Designing a minibinder for an archaeal DsrE family protein

The surface this binder covers, on a DsrE family protein from an Archaeoglobi archaeon, is a largely hydrophobic patch of helix, strand and loop that also carries a few basic side chains. The binder is a helical protein of 74 residues. Nothing here was measured: every structure and every effect on binding is a model's prediction.

Target: MEKKKTLTILLCRGPYASEYADIGVGIAKKAMEKGYDVRMFLYMDGVWVQHARQSPKVFPNVGKELEEAIKLGADVRACERCSSARGINEEDIIEGGKITSLYDFVQMLKESDRVLPILG

Starting binder: SRVLEEAKRLFENGGSLSEVRSFLERTRDEFSSEDIDELMEYASEQGEEGAEFVIQIVMVFSNTEAFRDFLKFR

Here is the predicted structure of the unmutated complex.
Amino acid sequence: MEKKKTLTILLCRGPYASEYADIGVGIAKKAMEKGYDVRMFLYMDGVWVQHARQSPKVFPNVGKELEEAIKLGADVRACERCSSARGINEEDIIEGGKITSLYDFVQMLKESDRVLPILG
Amino acid sequence: SRVLEEAKRLFENGGSLSEVRSFLERTRDEFSSEDIDELMEYASEQGEEGAEFVIQIVMVFSNTEAFRDFLKFR
């Protein structure tokens, strides 16, 4: 009977150049703890956040944090054009991640109660 | 409205995403929720470039009351 609110996060910043990617994934996890259905669209450099072979030495591994968010139910998708331009294909992304078109973002937006852009 | 029609015209005339975003940023407070609704519908119908236009609308308007009202009335 209760209807969950949907939060869509538009993440445009990549990992390890700033804290914005870590913040975006952290907000996703916290929002799910608070009962939101969470969707995330990775755009521009944000497409790197779901790269499978991240191996930071001193930073928290944001790819692992994103994988955990997906396991908790987050719907994570990345812009196909942004991914392709960076050489990122389906074989390069974490389990549960997706590469889709911008048309999917338009649909995600239409179904959202709240939208949070993380632009830097 | 005037800003709505100018935004559409800028996109139709081949304005870059940067030029379109700059215009939206400069005129942000002049858009009503109805203007945003119509702009989103227009952009959604313009193929792949229109989908990129939708991204710019979200980037510019997401913190405005008009955008929150737009989401509510959907």
């Amino acid at each position: 009977m209760e209807k969950k609110k949907t939060l869509t996060i538009l993440l445009c910043r990549g990992p390890y150049a700033s804290e914005y990617a870590d913040i975006g994934v952290g907000i996703a996890k916290k929002a799910m703890e608070k009962g939101y259905d969470v969707r995330m669209f990775l755009y521009m450099d944000g497409v790197w956040v779901q790269h499978a072979r991240q191996s930071p030495k001193v930073f928290p591994n944001v790819g692992k944090e994103l994988e955990e968010a997906i396991k908790l139910g987050a719907d994570v998708r990345a812009c196909e054009r942004c991914s392709s331009a960076r050489g990122i294909n389906e074989e390069d992304i974490i389990e549960g991640g997706k590469i889709t078109s911008l048309y999917d973002f338009v649909q995600m937006l239409k179904e959202s109660d709240r939208v949070l852009p993380i632009l830097g | 409205s005037r800003v709505l029609e100018e935004a559409k015209r800028l996109f139709e005339n081949g304005g870059s995403l940067s030029e379109v975003r700059s215009f939206l940023e400069r005129t942000r407070d002049e858009f009503s929720s109805e203007d945003i609704d119509e702009l989103m519908e227009y952009a959604s119908e313009q193929g792949e470039e229109g989908a990129e236009f939708v991204i710019q609308i979200v980037m510019v308007f997401s913190n405005t009351e008009a955008f929150r009202d737009f989401l509510k009335f959907r």

At the start, the binder's fourth helix supplies most of the interface, meeting target Y43, R81, L102, F105 and L109, among others. Each round edits the baseline, meaning the best binder so far.

1. What does M59->Y/L71->V do? Prediction: The pair scores below the baseline. Binder M59 lies against target Y43 and L119, while binder L71 only grazes the area around target V115. The variant cannot be placed reliably on the target, so neither the rigid ring nor the shorter valine can be singled out.

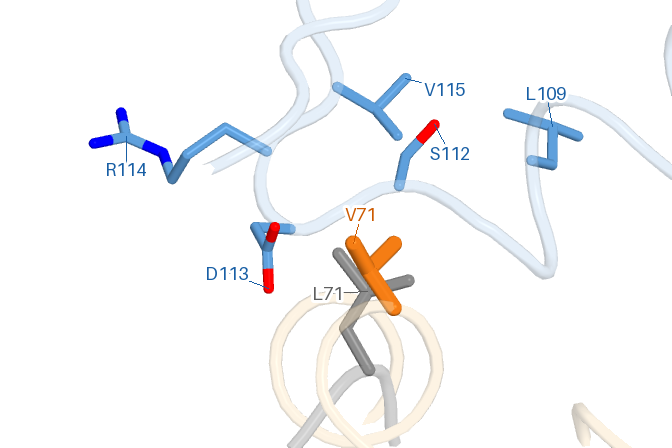
L71->V near target L109 and V115, with the old side chain gray, the new one orange and target residues blue. These views use one predicted model apiece and draw its polar contacts as dashes; the description keeps to bonds found in a majority of the models.

2. How does E48->V/E52->M/V58->A fare? Prediction: It is computed to be unfavorable. Both binder glutamates form salt bridges with target R81, and binder V58 rests on target F105 and L109. No dependable complex emerges, plausibly because the edits remove charge pairing and hydrophobic bulk together.

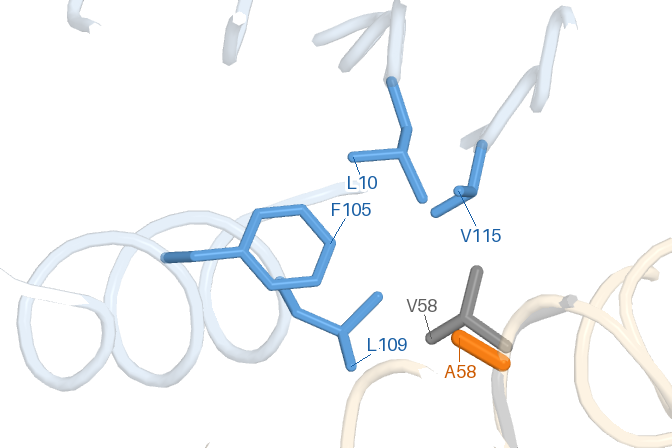
V58->A, with the variant laid onto the earlier design's pose, near target L10, F105, L109 and V115.

3. What comes of S44->N/I55->Y? Prediction: The edits are predicted to be harmful. Binder S44 hardly reaches the target, but binder I55 nestles among target L10, Y43, L102 and F105. Tyrosine may be too large for that space, though the variant's placement is too uncertain to tell.

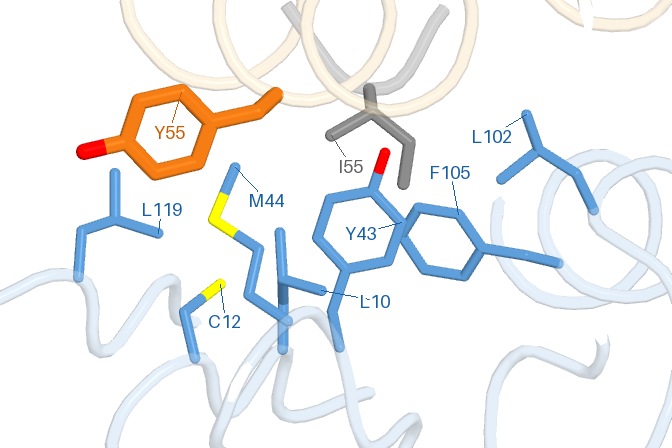
I55->Y among target L10, Y43, L102 and F105.

4. What about V54->W/M59->W/R74->V? Prediction: This variant scores below the baseline. Binder V54 meets target V106, binder M59 meets target Y43 and L119, and binder R74 leans on target K110. Two tryptophans could crowd the helix face, but their contacts remain unresolved.

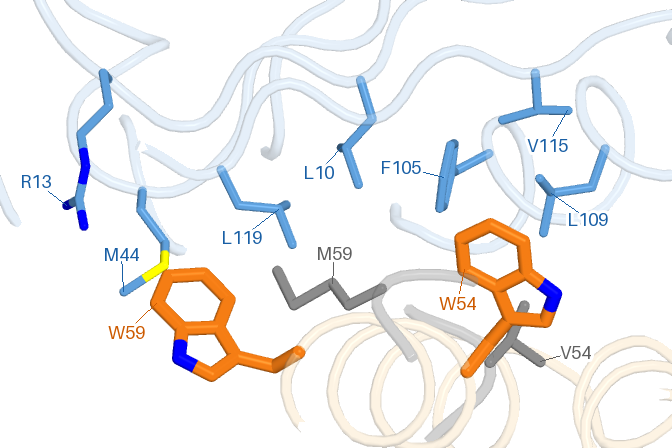
V54->W/M59->W near target M44, F105, L109 and L119.

5. Does E48->F/A51->I/I55->V change anything? Prediction: The combination is computed to be unfavorable. Binder E48 pairs with target R81 and makes a backbone hydrogen bond to target Y103, while binder A51 and I55 both touch target L102. Lost charge or added bulk might be responsible, but the model settles on no clear arrangement.

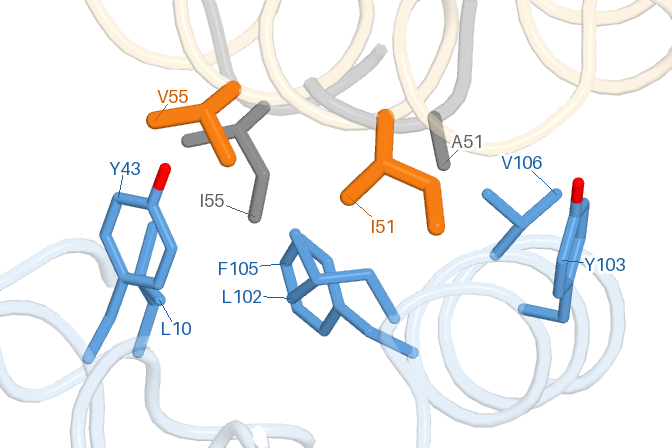
A51->I/I55->V beside target Y43, L102, Y103 and F105.

6. Where does V58->A/F67->R land? Prediction: It scores below the baseline. The edits shrink the side chain that covers target F105 and L109, and put a charge in place of the ring against target V115. Poorer hydrophobic packing is a reasonable guess, with no trustworthy complex to confirm it.

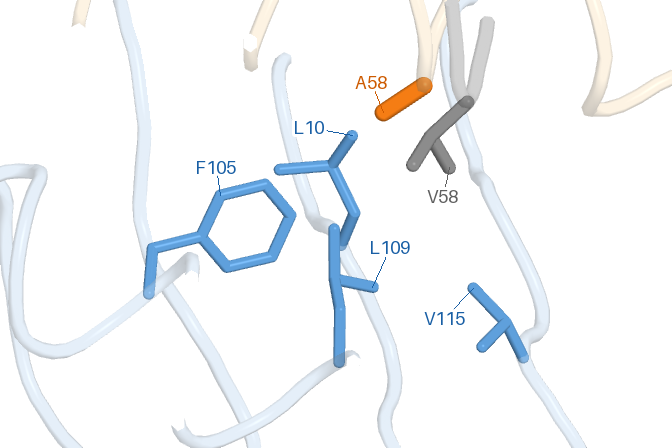
V58->A facing target L10, F105, L109 and V115.

7. What follows from V54->Y/I55->F/F67->T? Prediction: The set is predicted to be harmful. Rings replace the aliphatic side chains facing target V106 and F105, and the ring on target V115 is removed. The binder's position becomes uncertain. As in rounds 3 and 4, aromatics at binder 54 or 55 may fit poorly.

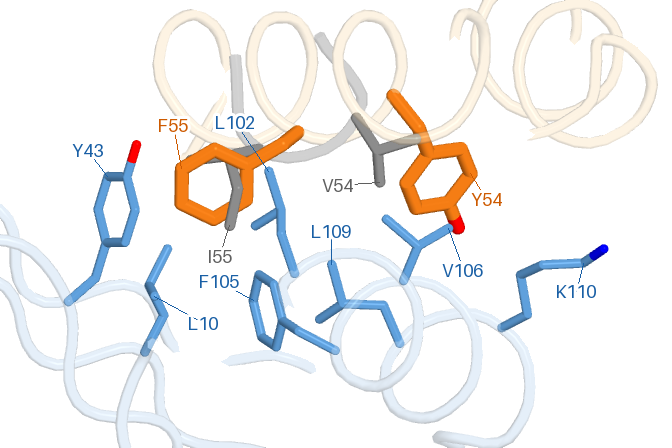
V54->Y/I55->F near target Y43, L102, F105 and V106.

8. How does L17->P/S22->A/I55->V compare? Prediction: It is predicted to be harmless, about level with the baseline, and is not kept. Binder 17 and 22 make no lasting target contact before or after. Binder V55 retains target Y43 and F105 but gives up L10 and L102, and binder R74 leaves target K110. Valine thus seems tolerable, which casts suspicion on the other edits of round 5.

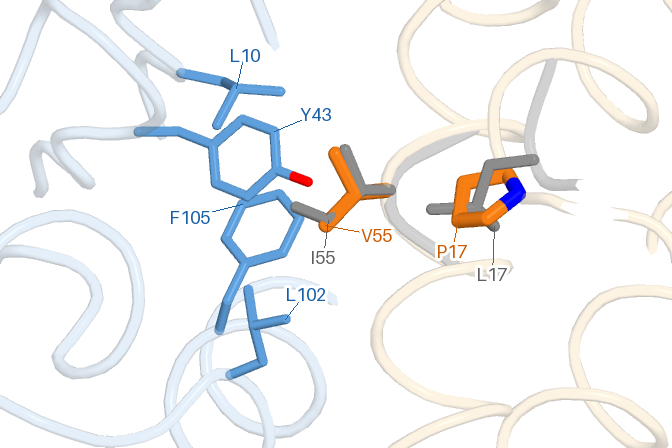
L17->P/I55->V with target L10, Y43, L102 and F105.

9. What is the effect of S44->E/F73->N? Prediction: The pair scores above the baseline, and both edits are carried forward. Where serine only brushes target V106 and K110, the longer glutamate lies against both and forms a salt bridge with the lysine. Binder 73 has no stable target contact in either form. The bridge is a likely contributor, though it is not tested alone.

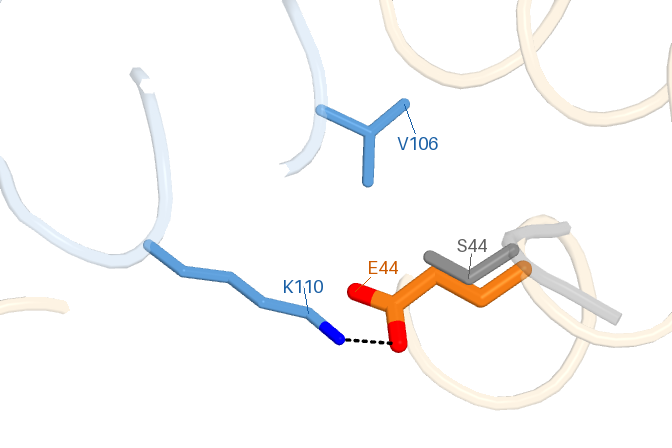
S44->E beside target V106 and K110.

10. What happens with E52->S/S62->T? Prediction: These edits are computed to be unfavorable. Binder E52 hydrogen-bonds to target Y43, pairs with R81 and touches L102, whereas serine merely skims that leucine. Binder 62 stays on target P117. Elsewhere, binder I55 gains target L10 and binder M59 loses target Y43. The missing polar contacts offer the simplest explanation.

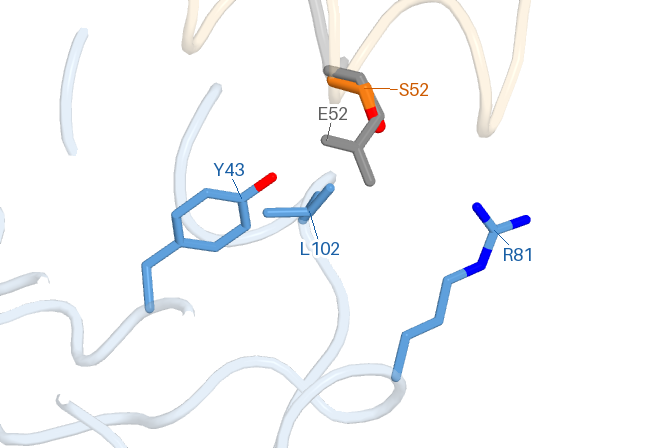
E52->S near target Y43, R81 and L102.

11. How does I55->V/S62->G turn out? Prediction: It scores far above the baseline and replaces it. Valine keeps the contacts with target Y43, L102 and F105, while glycine eases off target P117. Binder V58 now reaches target L10, and binder R74 hydrogen-bonds to the backbone of target L109, although binder R68 nears the like-charged target R114. Smaller side chains may let the helix settle closer. Round 8 hints that glycine matters, but its background differs.

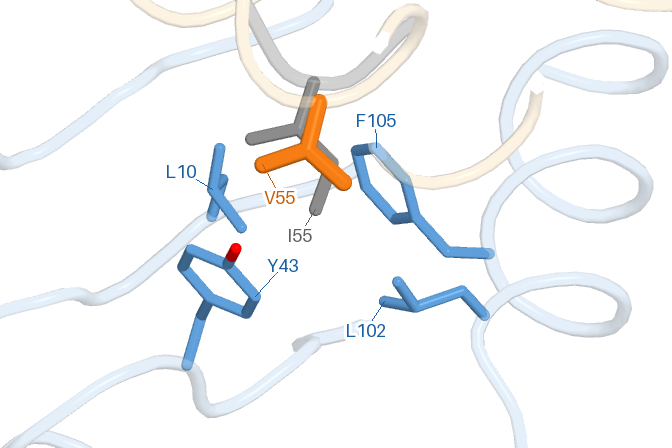
I55->V among target L10, Y43, L102 and F105.

12. What does E52->W/R74->D bring? Prediction: The pair is predicted to be very harmful. Tryptophan cannot reproduce the glutamate's salt bridge with target R81, and aspartate reverses the charge of the arginine that bonds to the backbone of target L109 and K110. Either loss could matter, and the variant has no reliable bound structure.

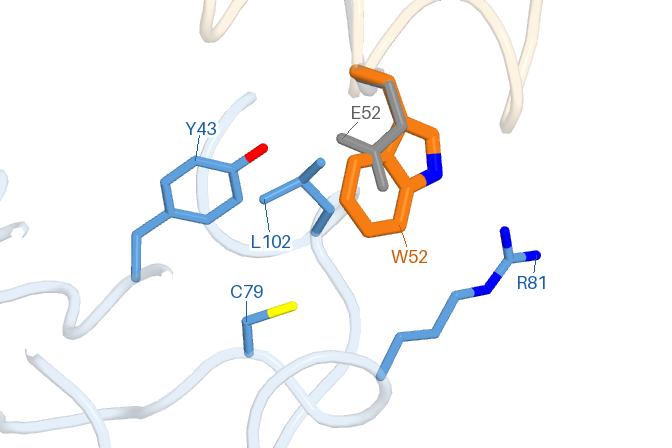
E52->W near target Y43, C79, R81 and L102.

13. And D37->R/N63->T/L71->F? Prediction: The variant scores far below the baseline. Binder F71 spreads beyond target R114 and V115 onto L109, S112 and D113. Binder T63 settles on target P117, and binder 37 still has no lasting contact. Despite the added packing, binder R74 loses its bond to the backbone of target L109, which may explain part of the drop.

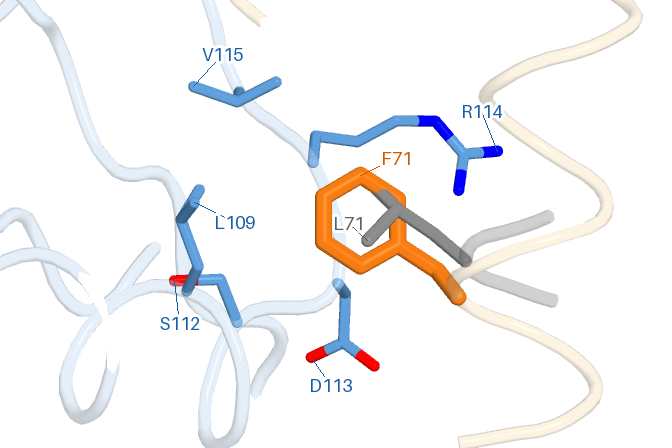
L71->F beside target L109, S112, D113, R114 and V115.

14. How does N63->Y/R68->L/L71->R perform? Prediction: It is computed to be strongly unfavorable. One positive charge near target R114 goes, but another replaces the leucine resting on target R114 and V115. Repulsion there is possible, as is an effect of tyrosine near target P117, but the new geometry is undetermined.

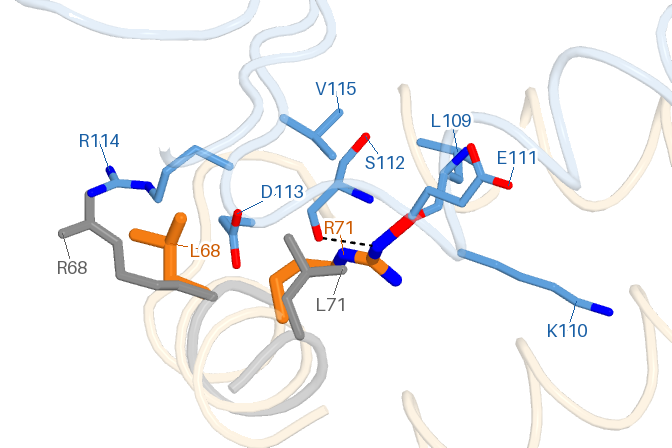
R68->L/L71->R near target L109, D113, R114 and V115.

15. What results from A51->L/N63->Y/R68->Y? Prediction: The trio scores below the baseline. Binder L51 touches target Y103 as well as L102, binder Y63 rests on target P117, and binder Y68 trades a like-charge approach for packing against target R114. However, binder E48 loses its backbone hydrogen bond to target Y103, perhaps displaced by the larger residue at binder 51.

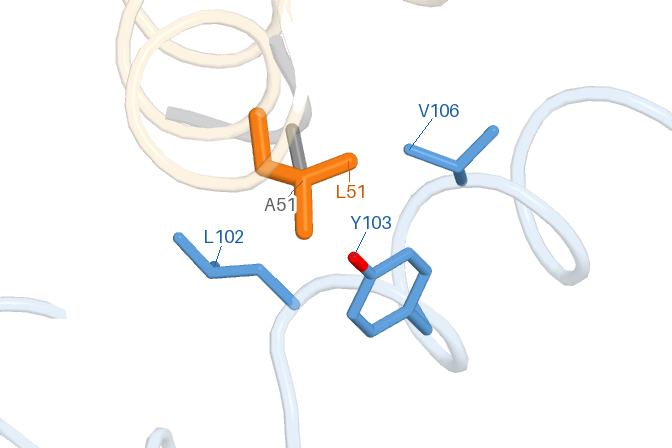
A51->L beside target L102, Y103 and V106.

16. Where does E48->L/L71->Y stand? Prediction: The edits are predicted to be very harmful. Leucine forfeits the salt bridge with target R81 and the hydrogen bond to target Y103. Tyrosine bonds to the backbone of target L109, but binder R74 loses that same partner. Binder E52 also loses its bond to target Y43, and binder V55 leaves target L102, suggesting a wider disturbance.

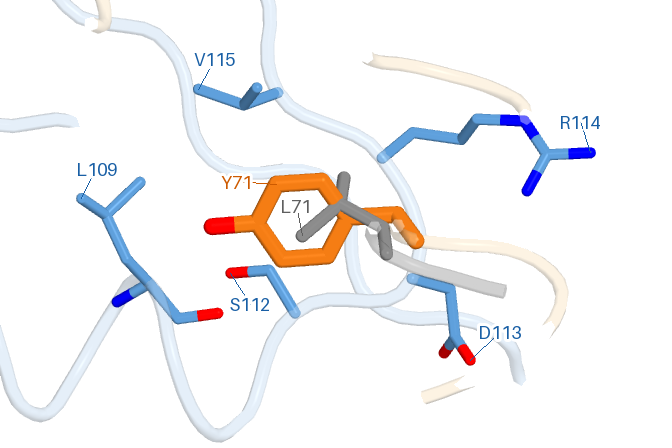
L71->Y near target L109, S112 and V115.

17. What does L17->P/E49->F/F53->L do? Prediction: The set is predicted to be helpful, and all three edits are kept. Binder P17 just grazes target Y43, while binder 49 and 53 stay without steady target contact. The effect seems indirect: binder Q56 gains a hydrogen bond to target Y43, and binder V58 and L71 reach target V115 and L109, respectively. Meanwhile binder E44 loses target V106 and its bridge to K110, and binder E48 stops packing against target R81, so the contacts explain the gain only partly.

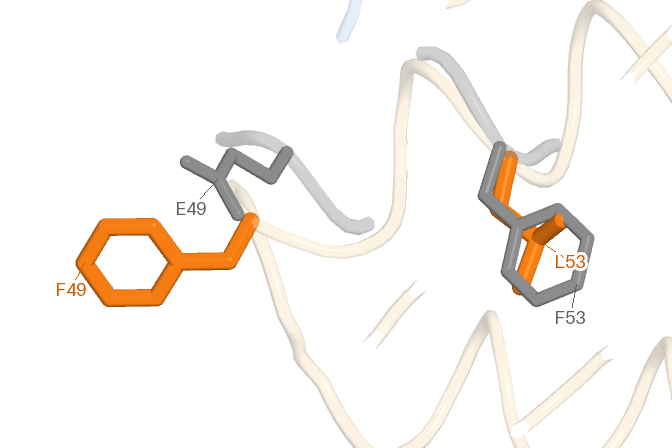
E49->F/F53->L, with no target residue close enough to be drawn.

The best design comes from round 17 and scores far above the start, with a confidently modelled interface. It carries L17->P/S44->E/E49->F/F53->L/I55->V/S62->G/F73->N.

Final binder: SRVLEEAKRLFENGGSPSEVRSFLERTRDEFSSEDIDELMEYAEEQGEFGAELVVQIVMVFGNTEAFRDFLKNR

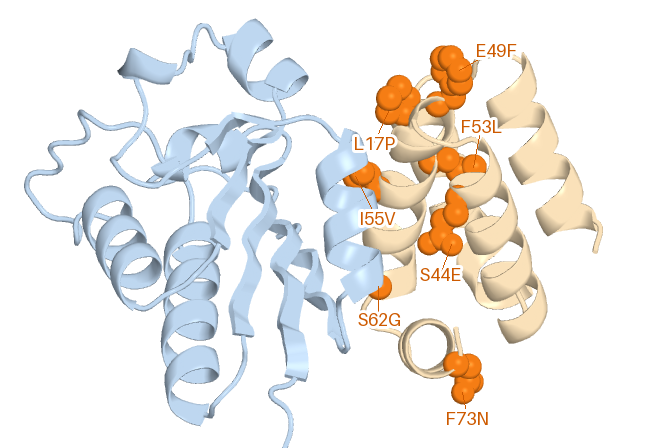
The whole final complex, with the target pale blue, the binder pale orange and side chains that differ from the start as orange spheres.

For this target, the predictions favor a fourth helix with a compact hydrophobic face. Binder A51, V54, V55 and V58 cover the patch around target L102, F105, V106 and L109, flexible binder M59 lies on target Y43 and L119, and glycine suits binder 62. Beside them, binder F67 and L71 provide nonpolar cover for target L109 and V115.

Among polar positions, the predictions favor glutamate at binder 52 to pair with target R81, glutamate at binder 48 beside target Y103, glutamine at binder 56 to bond with target Y43, and arginine at binder 74 to reach the backbone of target L109. The salt bridge from binder E44 appears dispensable, since the best design lacks it.

Variants score lower when they remove the acid at binder 48 or 52, enlarge 51, put aromatics at 54, 55, 59 or 63, shrink 58, or replace binder F67, L71 or R74. Because every edit comes bundled with others, these remain inferences. Extra packing is no guarantee of better predicted binding, especially when it comes at the cost of a backbone hydrogen bond.